The binder covers a largely nonpolar patch on a bacterial putative Se/S carrier protein-like domain-containing protein, where a helix meets neighbouring strands and a loop. The binder is a nanobody (VHH), and its variants form a ranked series. All structures and outcomes described here come from model predictions, and none has been measured experimentally.

Target sequence: MAQGVILFPSIHFALRAEKLVKQKGILHKLIPVPRHLSSDCGVCLRVPWEKKEEVLGILGQGSVKVDGAHPLPDKS

Starting design: EVQLVESGGGLVQPGRSLTLSCAASGFSIIGSPAGWYRQAPGKQRELVAAINRGGTEYADSVKGRFTISRDNAKNSIYLQMNSLRPEDTALYYCAAFSSRRAQFYWGQGTQVTVSS

Numbering is sequential along each chain and follows no antibody scheme. Edited residues always belong to the binder, and the starting design is the first running best.

## Trial 1: Arg53→Phe

Arg53 in CDR2 only grazes target Asp40. With Phe in its place, the score is essentially unchanged, and the edit is not kept. Phe53 lies against target Asp40 and Gly42 and forms a backbone hydrogen bond with Asp40, while binder Asn52 reaches target Ser10. These extra contacts bring no evident advantage.

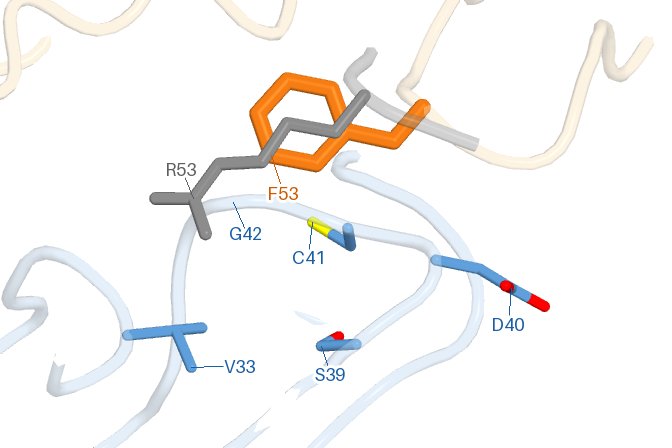
Arg53→Phe, with the old side chain gray, the new one orange and target residues, including Asp40 and Gly42, blue. Each close-up shows one of several predicted models, with close polar atoms joined by dashes; the description keeps to bonds found in a majority of the models.

## Trial 2: Ile30→Ser

Ile30 in CDR1 has no lasting contact with the target. The Ser variant is level with the running best, which stands. Ser30 also makes no stable contact, probably explaining the indifference.

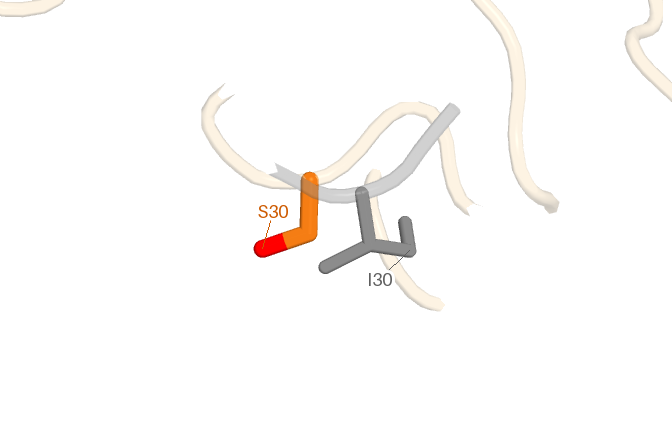
Ile30→Ser, with no target residue near enough to draw.

## Trial 3: Pro33→Leu

Pro33 in CDR1 rests against target Gly42 and Val43. Leu here is far inferior by the score and is dropped. The variant cannot be placed reliably on the target, perhaps because a space suited to the compact proline ring cannot take a longer side chain.

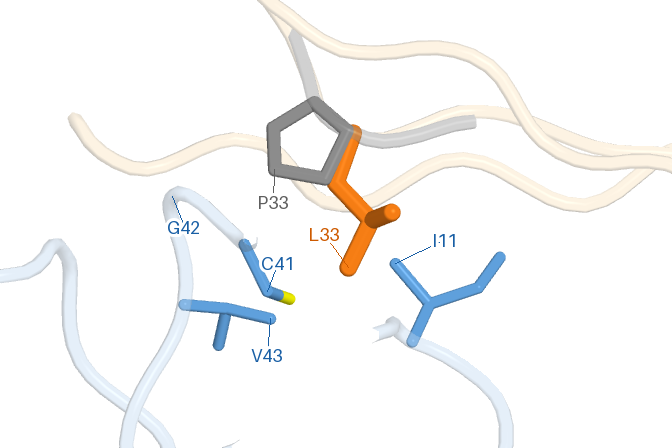
Pro33→Leu laid onto the earlier pose, beside target Ile11, Cys41, Gly42 and Val43.

## Trial 4: Phe97→Tyr

This edit adds a hydroxyl to a CDR3 ring that contacts target Leu30, Ile31, Pro32 and Val43. By the score, the variant is inferior, so Phe stays. Its pose is uncertain, but burying a polar group among nonpolar residues is a plausible cost.

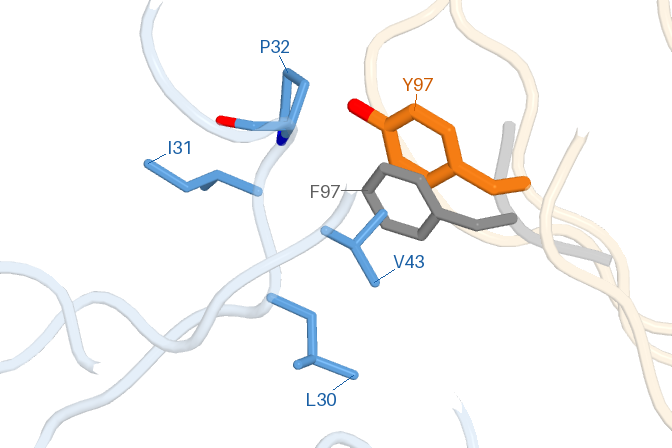
Phe97→Tyr beside target Leu30, Ile31, Pro32 and Val43.

## Trial 5: Arg53→Pro

Proline replaces the CDR2 arginine that brushes target Asp40. The two designs are comparable by the score, and Arg remains. Pro53 rests on target Cys41, and its tolerance suggests that the positive charge is dispensable here.

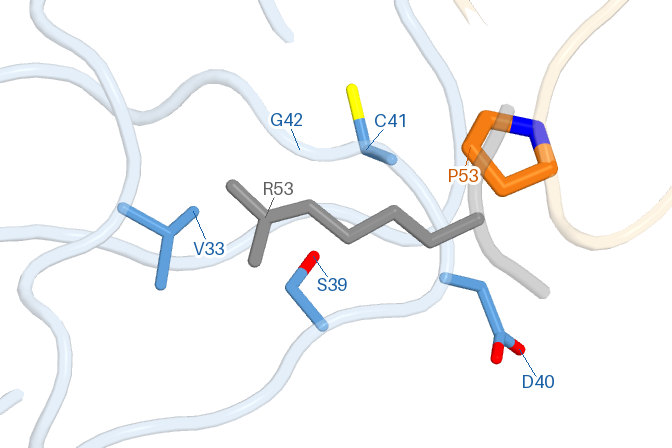
Arg53→Pro near target Asp40, Cys41 and Gly42.

## Trial 6: Gly35→Asn and Gly54→Asp

Gly35 in CDR1 lightly contacts target Ile11, and Gly54 in CDR2 shares a backbone hydrogen bond with target Asp40. The double edit is far inferior by the score and is discarded. No dependable pose emerges. Asn35 may crowd the target helix, or Asp54 may repel target Asp40, but the two effects cannot be separated.

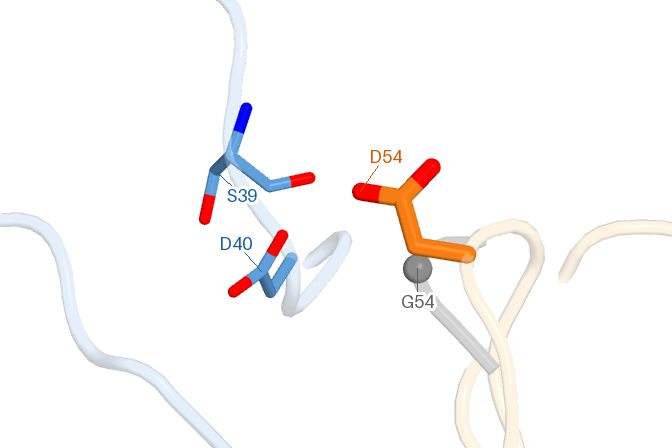
Gly54→Asp overlaid on the earlier pose, near target Ser39 and Asp40.

## Trial 7: Asn52→Ile

Asn52 in CDR2 sits against target Asp40 and Cys41. Ile proves inferior by the score and is not adopted. Its contacts are uncertain, though a branched nonpolar side chain may be a poor partner for the loop's polar backbone.

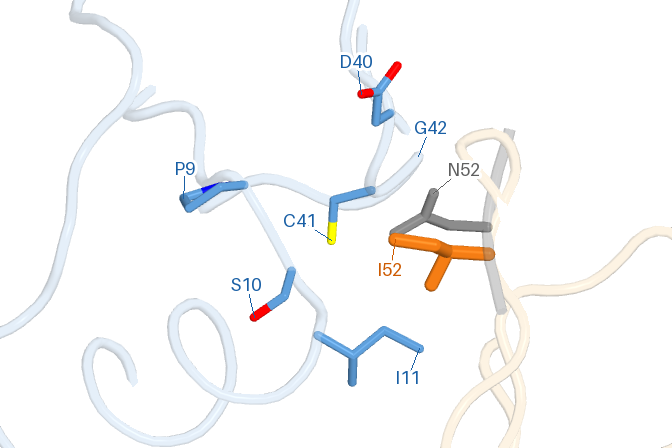
Asn52→Ile near target Ser10, Asp40, Cys41 and Gly42.

## Trial 8: Ser99→Leu

Ser99 in CDR3 leans on target Pro32. Substituting Leu makes little difference to the score, and the running best holds. Leu99 only skims target Pro32 and Gly42, so its added bulk seems to go unused.

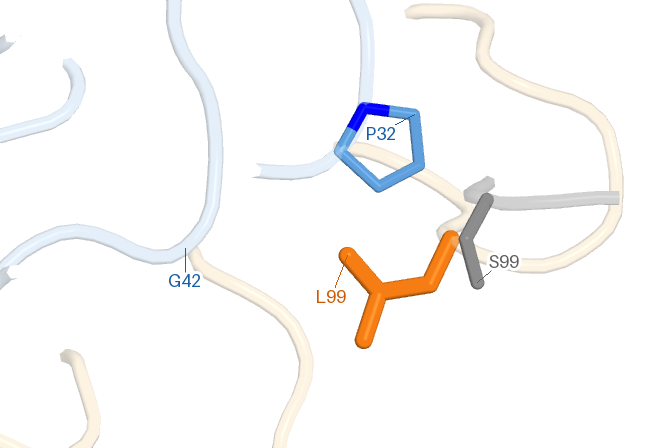
Ser99→Leu beside target Pro32 and Gly42.

## Trial 9: Phe104→Tyr

Phe104 in CDR3 bridges target Ile11 and Leu15 in the helix and Leu30 and Val43 in the strands. The Tyr variant is inferior by a wide margin in the score and is set aside. It has no trustworthy pose. The hydroxyl would probably have to shed water without finding a hydrogen-bond partner among these side chains.

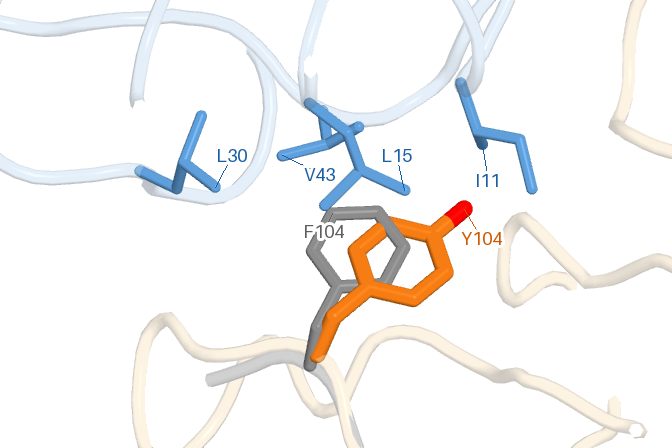
Phe104→Tyr laid onto the earlier pose, among target Ile11, Leu15, Leu30 and Val43.

## Trial 10: Phe97→Ile

Isoleucine replaces the CDR3 ring that covers target Leu30, Ile31, Pro32 and Val43. The result is inferior by the score, and Phe is retained. The variant's placement is unresolved. Together with the Tyr result, this suggests that the site prefers a side chain both flat and nonpolar.

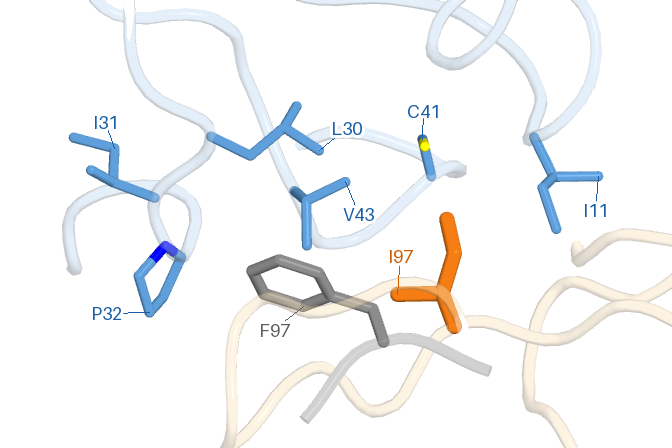
Phe97→Ile near target Leu30, Ile31, Pro32 and Val43.

## Trial 11: Arg101→Trp

Arg101 in CDR3 makes no consistent target contact. Trp scores about the same and is not carried forward. Binder Arg53 gains a backbone hydrogen bond with target Asp40, but Trp101 itself finds no stable partner, suggesting that it lies outside the interface.

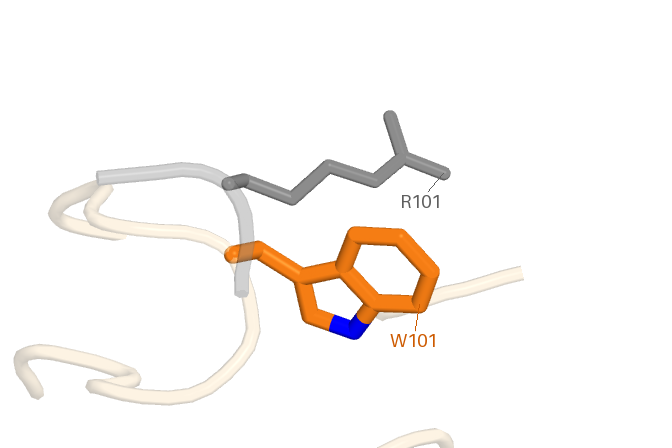
Arg101→Trp, with no target residue close enough to show.

## Trial 12: Pro33→Trp and Ala102→Met

Pro33 in CDR1 contacts target Gly42 and Val43, while Ala102 in CDR3 just reaches target Lys29, Leu30 and Pro32. By the score, the pair is far inferior, and neither edit is kept. The pose is unreliable. Crowding at position 33 would agree with the Leu result, although a contribution from Met102 cannot be excluded.

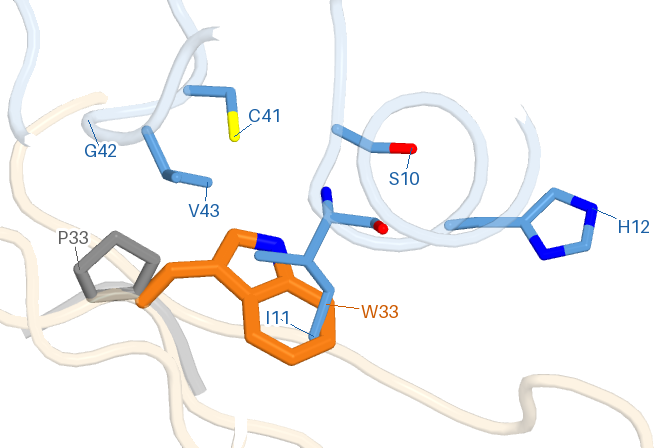
Pro33→Trp overlaid on the earlier pose, near target Ile11, Gly42 and Val43.

## Trial 13: Ala102→Glu

This edit puts a negative charge where Ala102 grazes target Lys29, Leu30 and Pro32. The variant is superior by the score and becomes the running best. Glu102 settles against target Lys29 and Pro32, and binder Arg53 gains a backbone hydrogen bond with target Asp40. Longer reach and attraction to the lysine are likely reasons.

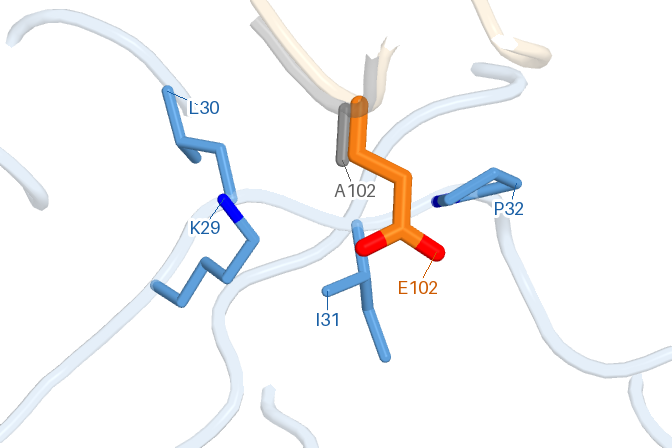
Ala102→Glu beside target Lys29, Leu30, Ile31 and Pro32.

## Trial 14: Asn52→Asp

In the running best, Asn52 of CDR2 contacts target Cys41. Asp is superior by the score and is carried forward with Glu102. It keeps that contact and adds a hydrogen bond to the backbone of target Gly42, while binder Arg53 loses its bond to target Asp40. A carboxylate probably accepts a hydrogen bond from the loop more readily than Asn does, and Ile cannot accept one through its side chain.

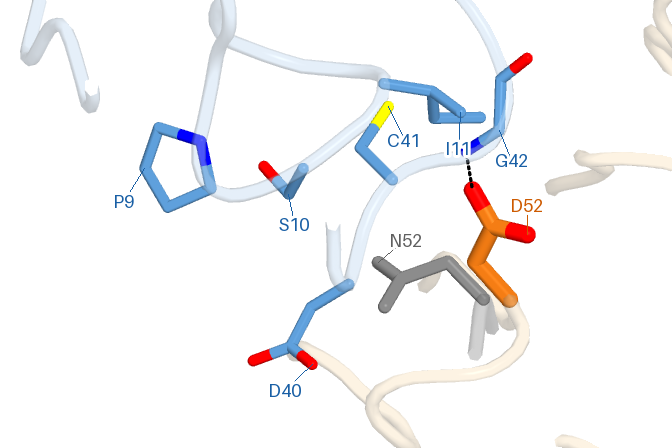
Asn52→Asp near target Asp40, Cys41 and Gly42.

## Trial 15: Gly35→Val

Gly35 in CDR1 has only marginal contact with target Ile11. The Val variant is inferior by the score, so Gly stays. Val35 presses on Ile11, which binder Ala50 no longer does. Binder Asp52 trades its contacts with target Cys41 and Gly42 for a hydrogen bond to the Ile11 backbone, and binder Arg53 regains its backbone bond with target Asp40. The added bulk appears to shift how CDR2 sits.

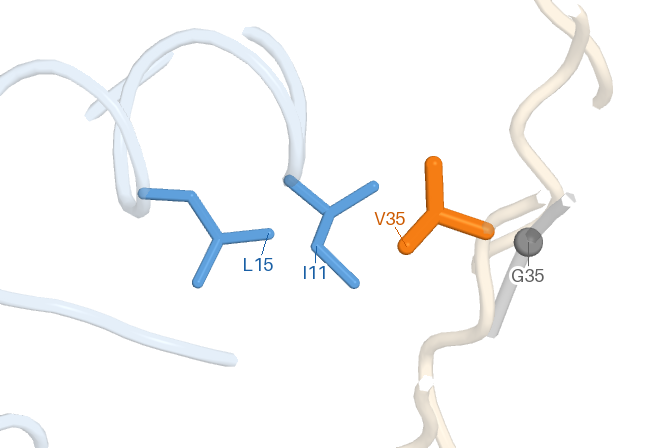
Gly35→Val beside target Ile11 and Leu15.

## Trial 16: Ser32→Ala and Ser99→Ala

Ser32 in CDR1 has no persistent target contact, and Ser99 in CDR3 touches target Pro32. Together the edits are superior by the score, and both join the running best. Ala32 still lacks a stable contact and Ala99 still meets Pro32, so the contacts do not explain the gain. Neither edit can be credited alone.

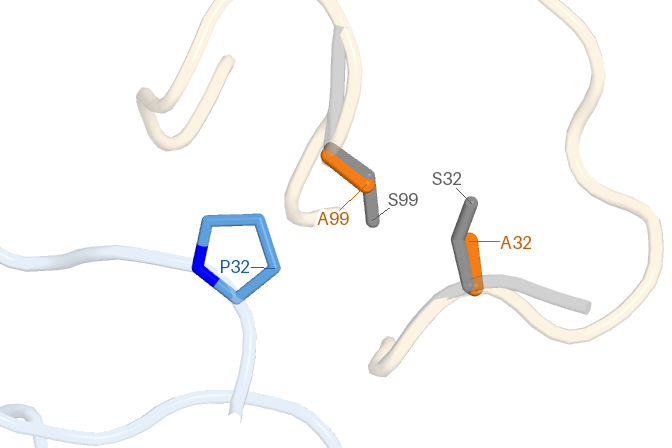
Ser99→Ala and Ser32→Ala, with target Pro32.

## Trial 17: Arg53→Asn

Arg53 in CDR2 now lies against target Asp40. Replacing it with Asn gives a design that is inferior by the score, and Arg is kept. Asn53 makes only glancing contact with Asp40. Since uncharged Phe and Pro are tolerated in the starting design, lost packing is a likelier cause than lost charge, though the backgrounds differ.

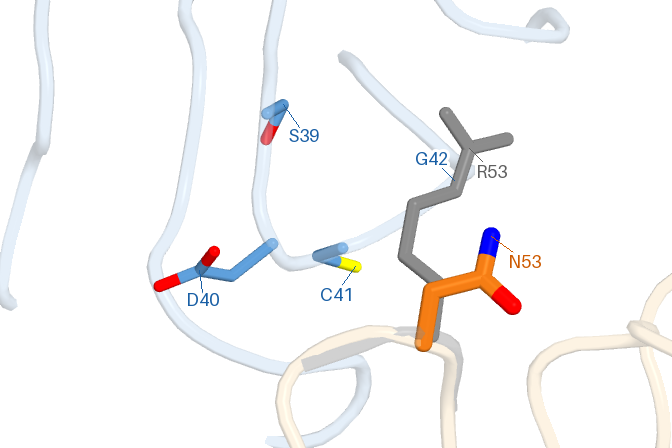
Arg53→Asn near target Ser39, Asp40, Cys41 and Gly42.

## What this target wants from a binder

The overall best is the design from trial 16, carrying Ser32→Ala, Asn52→Asp, Ser99→Ala and Ala102→Glu. It is far superior to the start by the score, and its interface is predicted with confidence.

Final design: EVQLVESGGGLVQPGRSLTLSCAASGFSIIGAPAGWYRQAPGKQRELVAAIDRGGTEYADSVKGRFTISRDNAKNSIYLQMNSLRPEDTALYYCAAFSARREQFYWGQGTQVTVSS

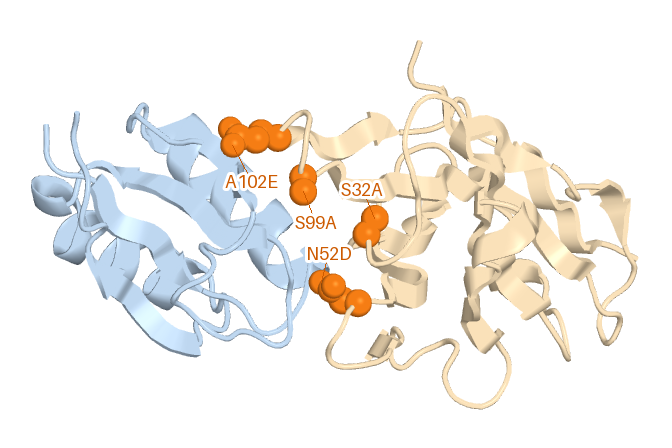
The final complex, with the target pale blue, the binder pale orange and side chains that differ from the start as orange spheres.

The predictions favor a nonpolar core, with binder Phe97 on the target strands, Phe104 spanning strands and helix, and compact Pro33 against target Gly42 and Val43. Along the helix, binder Tyr37 and Trp106 cover target Leu15, binder Leu47 meets target His12, and binder Ala50 meets target Ile11, though these positions go untested.

At the rim, the predictions favor polar partners. Binder Asp52 and Gly54 hydrogen-bond to the target backbone at Gly42 and Asp40 respectively, and binder Glu57 bonds to target Ser10. Binder Glu102 lies against target Lys29 and also bonds to it through the backbone. Position 53 seems to need a side chain that packs against the target loop, while Ala suffices at 99.

The predictions argue against hydroxyls on either core phenylalanine, loss of the ring at 97, added bulk at 33 or 35, a branched nonpolar residue at 52, and Asn at 53.